Engineer: The target is a 4Fe-4S ferredoxin iron-sulfur binding domain protein: MPKVLRADNMNKCLGCFTCMLTCAAVNHNNHNLAKSSIKVKTRGGLQSKFAATICVACKEPACAEACPTNALVKRPGGGVKLIEEKCIACEKCVSACIVGSIHMDYDRKIPIVCKHCGACVRMCPHNCLSMEEVSEQDDR

The starting antibody Fv, numbered sequentially along each chain, is: VH: EVQLVESGGGLVQPGGSLRLSCAASGFTFSDYLMNWVRQAPGKGLEWVSWISYSGAVMYYADSVKGRFTISRDNAKNSLSLQMNSLRDEDTAVYYCARDPEKDYYDGMAVWGQGTTVTVSS VL: DIQMTQSPSSVSASVGDRVTITCRASQGNEYLLAWYQQKPGKAPKFLIYAASNLQSGVPSRFSGSGSGTDFTLTISSLQPEDFATYYCLQSGRISETFGGGTKVEIK

Structure prediction before any mutation:
Amino acid sequence: MPKVLRADNMNKCLGCFTCMLTCAAVNHNNHNLAKSSIKVKTRGGLQSKFAATICVACKEPACAEACPTNALVKRPGGGVKLIEEKCIACEKCVSACIVGSIHMDYDRKIPIVCKHCGACVRMCPHNCLSMEEVSEQDDR
Amino acid sequence: EVQLVESGGGLVQPGGSLRLSCAASGFTFSDYLMNWVRQAPGKGLEWVSWISYSGAVMYYADSVKGRFTISRDNAKNSLSLQMNSLRDEDTAVYYCARDPEKDYYDGMAVWGQGTTVTVSS
Amino acid sequence: DIQMTQSPSSVSASVGDRVTITCRASQGNEYLLAWYQQKPGKAPKFLIYAASNLQSGVPSRFSGSGSGTDFTLTISSLQPEDFATYYCLQSGRISETFGGGTKVEIK
């Protein structure tokens, strides 16, 4: 069963940012928070609460629809996989994402797209994130 | 033979509407991103709109947003441009254009011959 | 949106001349840069993709170069059939942007 990332418990987040550091390190060999697929930020103010922007694993991903070279292909269970050698850095996927979860890695000239690997879930000390099992053929 | 044929151009008054069509043949239409490009008399090329493989994602030039609607019917191998609230500056030859092969670089590789839209009172 | 500055707007040249046309993009990406030729009353013809690659059937006197934000189309020895208007194109995040065009005229 494929698994997808969920951020249903961000009310528990205390802002340690371990999830973003882990994502950048594991998936991009980098400790720069800008390289993380998950984005956690405050909503502002002195008693700030945290929100996460994540890929929601669309069954019909708009980012793949907008990709002119088919560098973004559907993965089983939803979302997309990046084929880096096909990417031409046009950024159409950034604009097409319905939740705004895709950002560019301008050093590598590729989009930062969540792989739904679960590393951020395993490293979150407050259980803000989870992995959900989904059907590969559940596109109803 | 790969072919794109535009139709539906004509004379229309300001504020009017017109629907352009582009008939595609000689290739698997649903495998390609499609564009509309226009050229006003004596002027350069201006991109108008772009539509994704299934038609789920659409982009528009700022000059036409809210007035023009791009669509496609992959079963009929047709691309359309619905133009509403037409203005004098919309007077142009309108081309449909196909992107290159999927593993190719971006661009507008195949063009139709164009259809003329004249907006005049 | 990408801003494209194409120059010159026109050039008068003789058969056999070298002609150089430039495009400057506000955000450069050579993989998104294409060149087109258009003759009066005709649809544009695809010449060059990815800044420097000739489309099949394009004569070798045409060449493209550039990276970053500055791109050049060169016709090494102008022929009678090359008198036309030339456009660059660059894809952007939500739009496609043509340069303003360069009309190559007989001197």

Analyst: All structures and binding effects here are computed estimates, untested by experiment.

Engineer: Would you expect light G92W/R93Y to destabilise the complex?

Analyst: Yes, it is likely much less stable. Light Gly92 grazes target Cys90 and Lys92, while light Arg93 lies against target Glu91, Val94 and Ser95. The mutant has no reliable placement, perhaps because two aromatic rings crowd this patch.

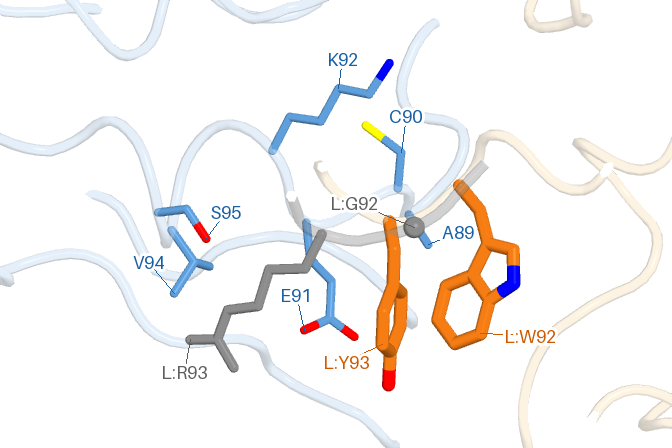
Light G92W/R93Y overlaid on the reference pose, with old side chains gray, new ones orange, and target residues including Glu91 and Lys92 blue. Throughout, dashed lines are the polar contacts of just the one model drawn; the description keeps to bonds found in a majority of the models.

Engineer: Does heavy Y53W/Y104W hurt binding?

Analyst: Yes, predicted binding suffers badly. Heavy Tyr53 hydrogen-bonds to the backbone of target Cys67 and Pro68, and heavy Tyr104 skims target Thr69. Tryptophans add bulk and lack hydroxyls, though either substitution could be responsible.

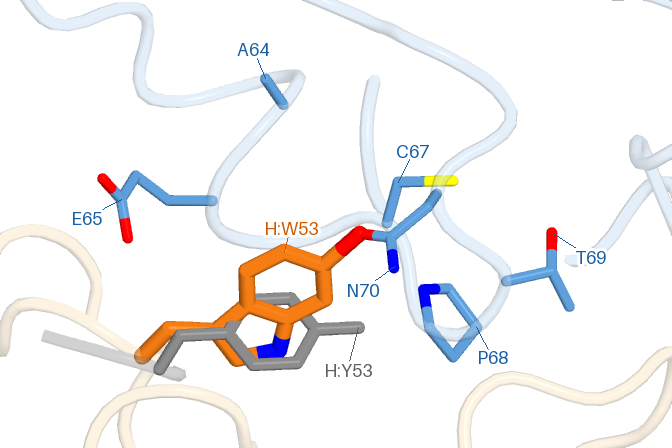
Heavy Y53W beside target Glu65, Cys67 and Pro68.

Engineer: Is heavy S52M/S54G going to bind worse?

Analyst: Yes, far worse in the prediction, with no convincing docking. Both serines hydrogen-bond to target Glu65, and neither replacement offers that carboxylate a hydroxyl.

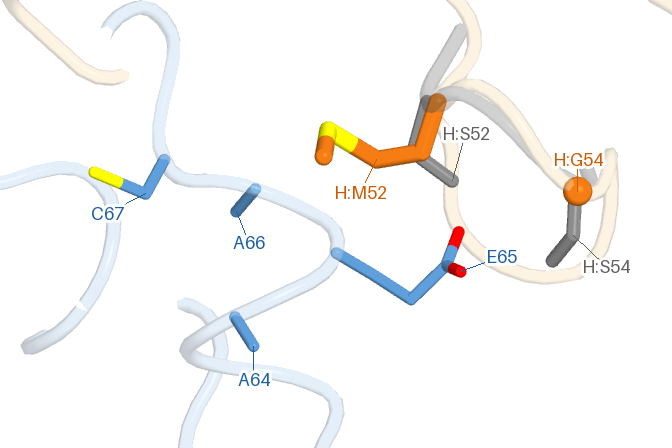
Heavy S52M/S54G overlaid near target Glu65.

Engineer: How does heavy D103E alter recognition of the target?

Analyst: Predicted recognition worsens sharply. Heavy Asp103 forms a salt bridge with target Lys86. Glutamate keeps the charge and reaches further, but without a trustworthy mutant structure the cause is unclear.

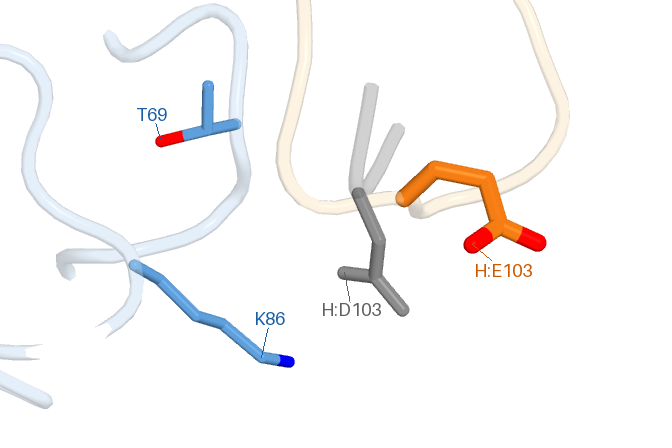
Heavy D103E with target Thr69 and Lys86.

Engineer: Does heavy S52H/K102T loosen the hold on the target?

Analyst: Yes, the modelled hold is greatly reduced. A histidine ring may not fit where heavy Ser52 meets target Glu65, and threonine may fall short of target Asn70, which heavy Lys102 touches.

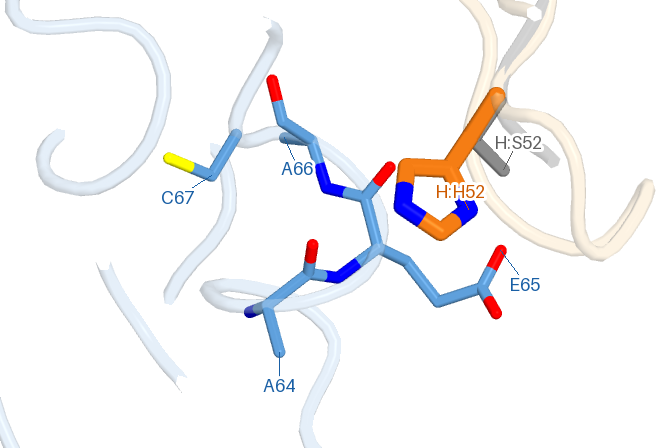
Heavy S52H overlaid near target Glu65 and Ala66.

Engineer: Would heavy L33H with light E96D destabilise the complex?

Analyst: Yes, severe destabilisation is expected. Heavy Leu33 rests on target Pro68, and light Glu96 pairs with target Lys92. Polar histidine may suit the proline ring poorly, and the shorter aspartate may miss the lysine.

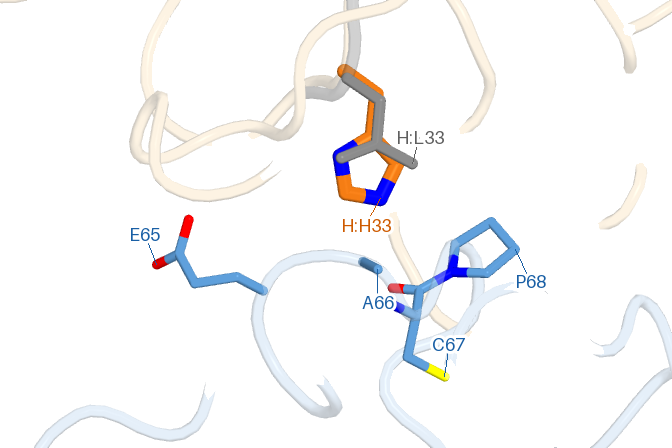
Heavy L33H overlaid near target Pro68.

Engineer: Does heavy D103P with light R93T hurt binding?

Analyst: Yes, computed binding falls steeply. Proline cannot form heavy Asp103's salt bridge to target Lys86 and may distort the loop. Threonine probably covers less of target Glu91, Val94 and Ser95 than light Arg93 does.

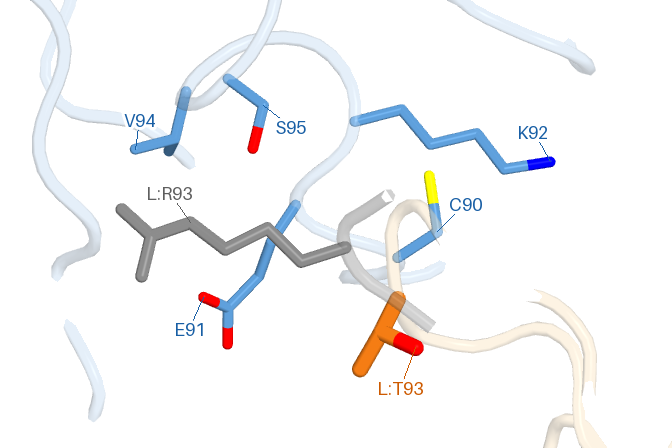
Light R93T overlaid near target Glu91, Val94 and Ser95.

Engineer: Will the heavy D106E mutant bind worse?

Analyst: Yes, it is predicted to be far worse. Heavy Asp106 sits against target Pro68 and salt-bridges target Lys92. The charge survives, so the extra length may be the trouble, though no dependable pose confirms this.

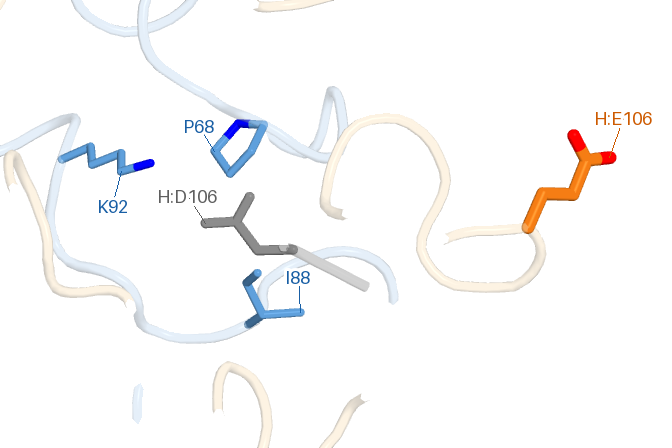
Heavy D106E overlaid near target Pro68 and Lys92.

Engineer: How does light L32S/S91Q affect recognition?

Analyst: Modelled recognition becomes much poorer. Light Leu32 makes nonpolar contact with target Ile88 and Cys90, which small, polar serine would probably lose. Light Ser91 only brushes target Lys92, and glutamine may lack room there.

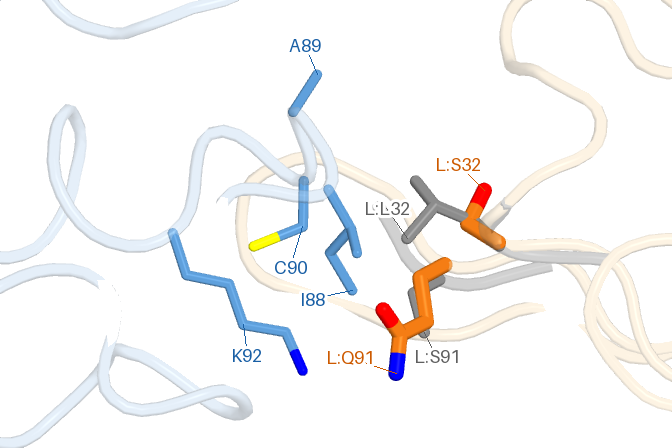
Light L32S/S91Q overlaid near target Ile88, Cys90 and Lys92.

Engineer: Does heavy M58I/D103E reduce the hold?

Analyst: No, the predicted hold becomes firmer, and this mutant is now the reference. Heavy residue 58 makes no lasting target contact before or after. Heavy Glu103 gives up the bridge to target Lys86 and only grazes target Thr69, while heavy Asp106 loses its bridge to target Lys92. Since D103E alone fares badly, M58I appears to make the difference in this pairing, but the contacts do not explain how.

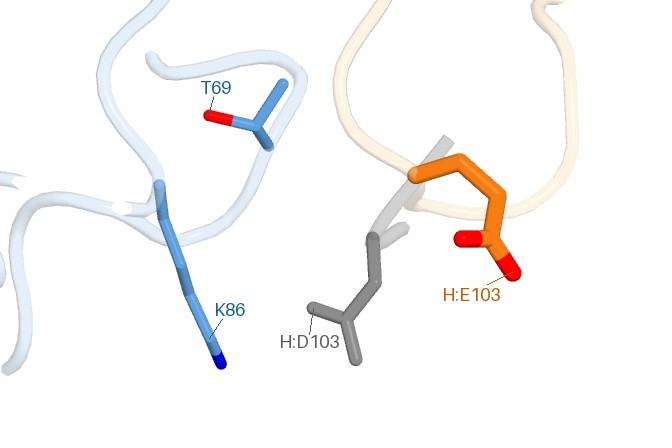
Heavy D103E beside target Thr69 and Lys86.

Engineer: Would you expect light R93T/E96P to destabilise the complex?

Analyst: Yes, it is likely far less stable. In this reference, light Arg93 salt-bridges target Glu91 and hydrogen-bonds to target Tyr106, while light Glu96 pairs with target Lys92. Removing both complementary charges plausibly explains the drop.

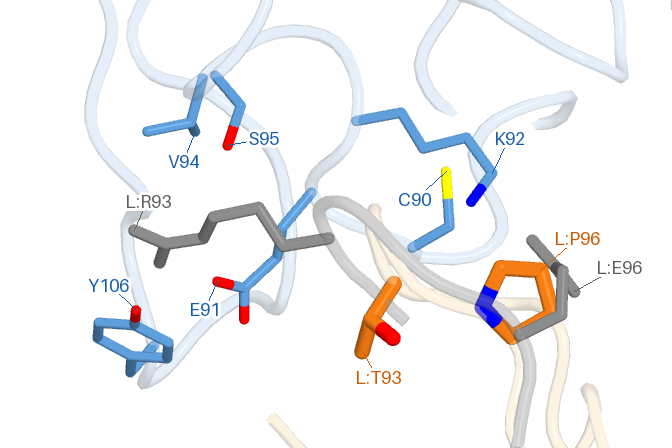
Light R93T/E96P overlaid near target Glu91, Lys92 and Tyr106.

Engineer: Does heavy Y104H with light I94D hurt binding?

Analyst: No, it is predicted to help, and both substitutions join the reference. Heavy Tyr104 leans on target Glu85 and Lys86. Histidine keeps the lysine contact and hydrogen-bonds to the glutamate's backbone. Light residue 94 just skims target Ser95 either way. The new bond may account for the gain, but neither substitution is tested alone.

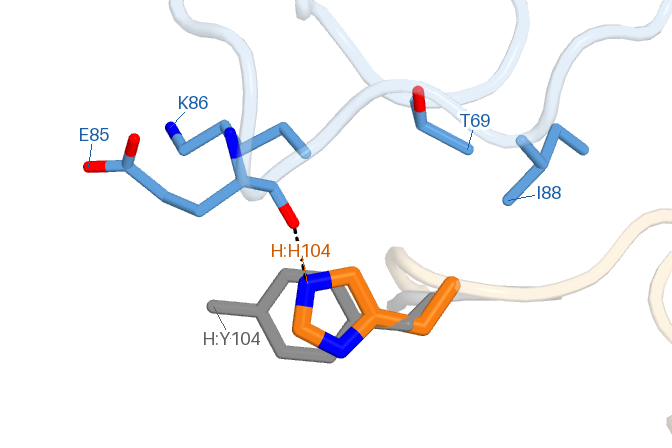
Heavy Y104H with target Glu85 and Lys86.

Engineer: Is heavy S54T/V57W going to bind worse?

Analyst: Yes, much worse, as modelled. Heavy Val57 nestles against target Ala62, Glu65, Ala66 and Ala96, a helical surface where tryptophan may be too large. Threonine's added methyl could also disturb heavy Ser54's hydrogen bonding to target Glu65.

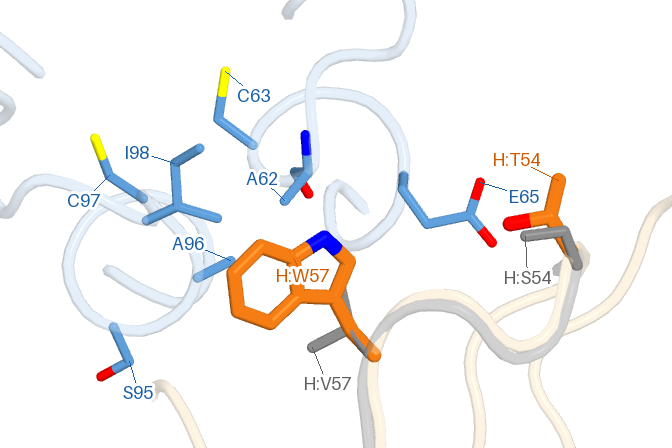
Heavy S54T/V57W overlaid near target Ala62, Glu65 and Ala96.

Engineer: How does light R93S alter recognition?

Analyst: Predicted recognition worsens greatly, leaving no credible binding pose. Light Arg93 lies along target Glu91 and Ser95, salt-bridging the glutamate. This lone substitution suggests that arginine's reach, charge or both matter.

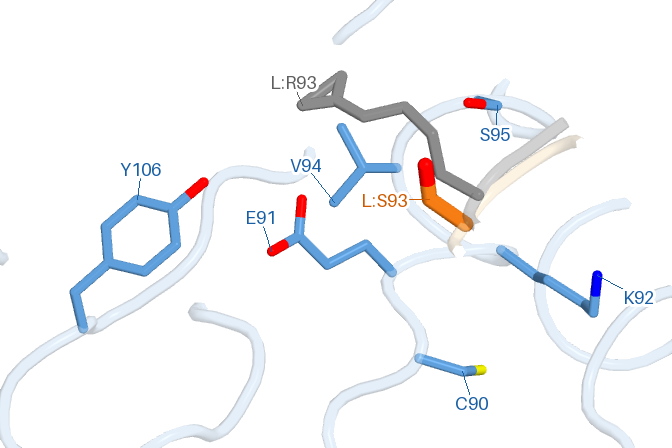
Light R93S overlaid near target Glu91 and Ser95.

Engineer: Does heavy S54K/Y59K weaken the hold?

Analyst: No, the computed hold is about the same, and the reference stays. Heavy Lys54 loses serine's side-chain bond to target Glu65 but keeps the backbone one. It salt-bridges target Glu60, though it also nears the like-charged target Lys74. Heavy Lys59 trades tyrosine's packing against target Ser95 and bond to the target Ala96 backbone for a hydrogen bond to that serine.

Elsewhere, backbone bonding to target Glu65 shifts from heavy Tyr53 to heavy Gly55 and Ala56, some packing around that glutamate is lost, and heavy Asp106 regains its bridge to target Lys92. The gains and losses seem to cancel.

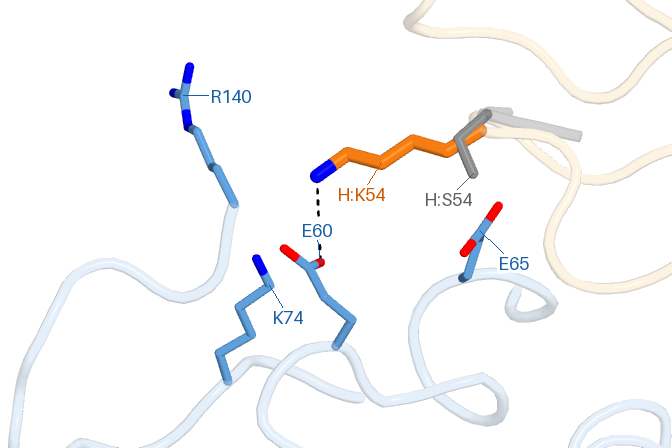
Heavy S54K with target Glu60, Glu65 and Lys74.

Engineer: Would heavy L33W/V57E destabilise the complex?

Analyst: Yes, a large loss of stability is expected. Tryptophan may overfill heavy Leu33's space against target Pro68. Replacing heavy Val57 with glutamate would put a negative charge among target alanines and beside target Glu65.

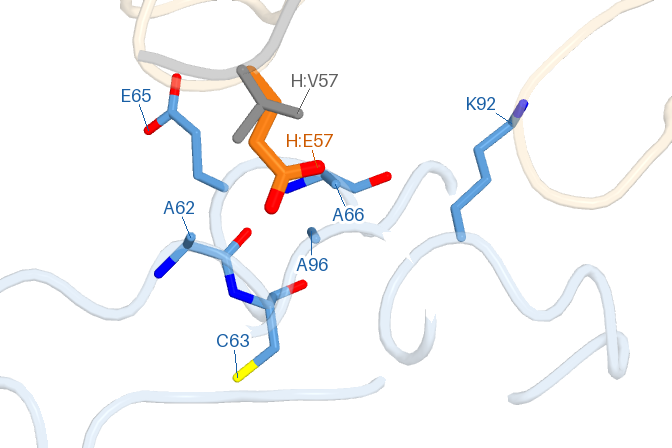
Heavy V57E overlaid near target Ala62, Glu65 and Ala96.

Engineer: Does heavy Y59W hurt binding?

Analyst: No, predicted binding improves, making this the reference. Heavy Tyr59 touches target Ser95 and hydrogen-bonds to the target Ala96 backbone. Tryptophan drops that bond but spreads across target Lys92, Ser95 and Ala96. Heavy His104 also gains contact with target Ile88, while heavy Val57 leaves target Glu65. Broader packing probably outweighs the lost bond.

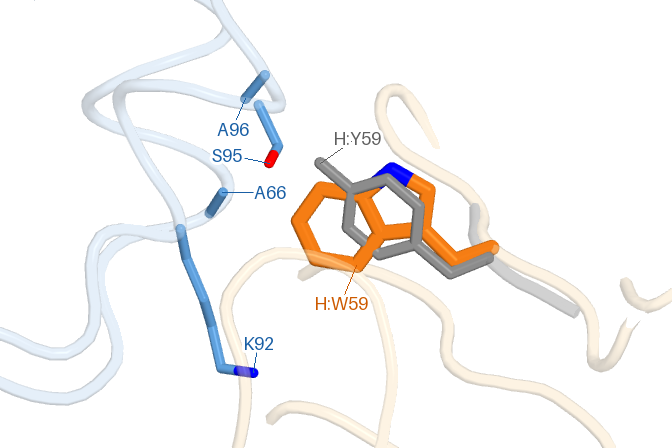
Heavy Y59W with target Lys92, Ser95 and Ala96.

Engineer: Which design ranks highest overall?

Analyst: The one carrying heavy M58I/Y59W/D103E/Y104H and light I94D. Its interface is confidently modelled, and it is predicted to bind far better than the start: VH: EVQLVESGGGLVQPGGSLRLSCAASGFTFSDYLMNWVRQAPGKGLEWVSWISYSGAVIWYADSVKGRFTISRDNAKNSLSLQMNSLRDEDTAVYYCARDPEKEHYDGMAVWGQGTTVTVSS VL: DIQMTQSPSSVSASVGDRVTITCRASQGNEYLLAWYQQKPGKAPKFLIYAASNLQSGVPSRFSGSGSGTDFTLTISSLQPEDFATYYCLQSGRDSETFGGGTKVEIK

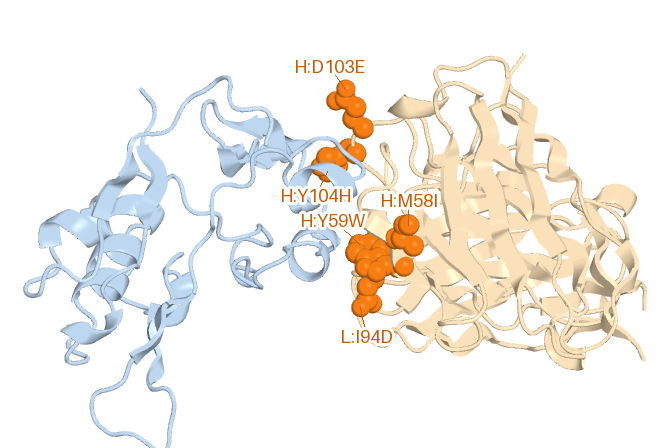
The whole final complex, with the target pale blue, the binder pale orange and side chains differing from the start as orange spheres.

Engineer: What does this target want from a binder?

Analyst: The predictions favor complementary charges from light Arg93 and Glu96 at target Glu91 and Lys92, with a broad aromatic at heavy 59 alongside. Target Glu65 suits small hydrogen-bond donors at heavy 52 and 54, although heavy S54K/Y59K is tolerated. Modest nonpolar side chains are favored at heavy 33 against target Pro68, heavy 57 against the target alanines, and light 32 against target Ile88. Heavy His104, bonding to the target Glu85 backbone, is favored together with light Asp94.

They disfavor shortening light Arg93, lengthening heavy Asp106, and using heavy Glu103 without heavy Ile58. Extra bulk at heavy 33, 52, 53 or 57, or at light 91 or 92, also looks risky, though that evidence comes only from paired substitutions.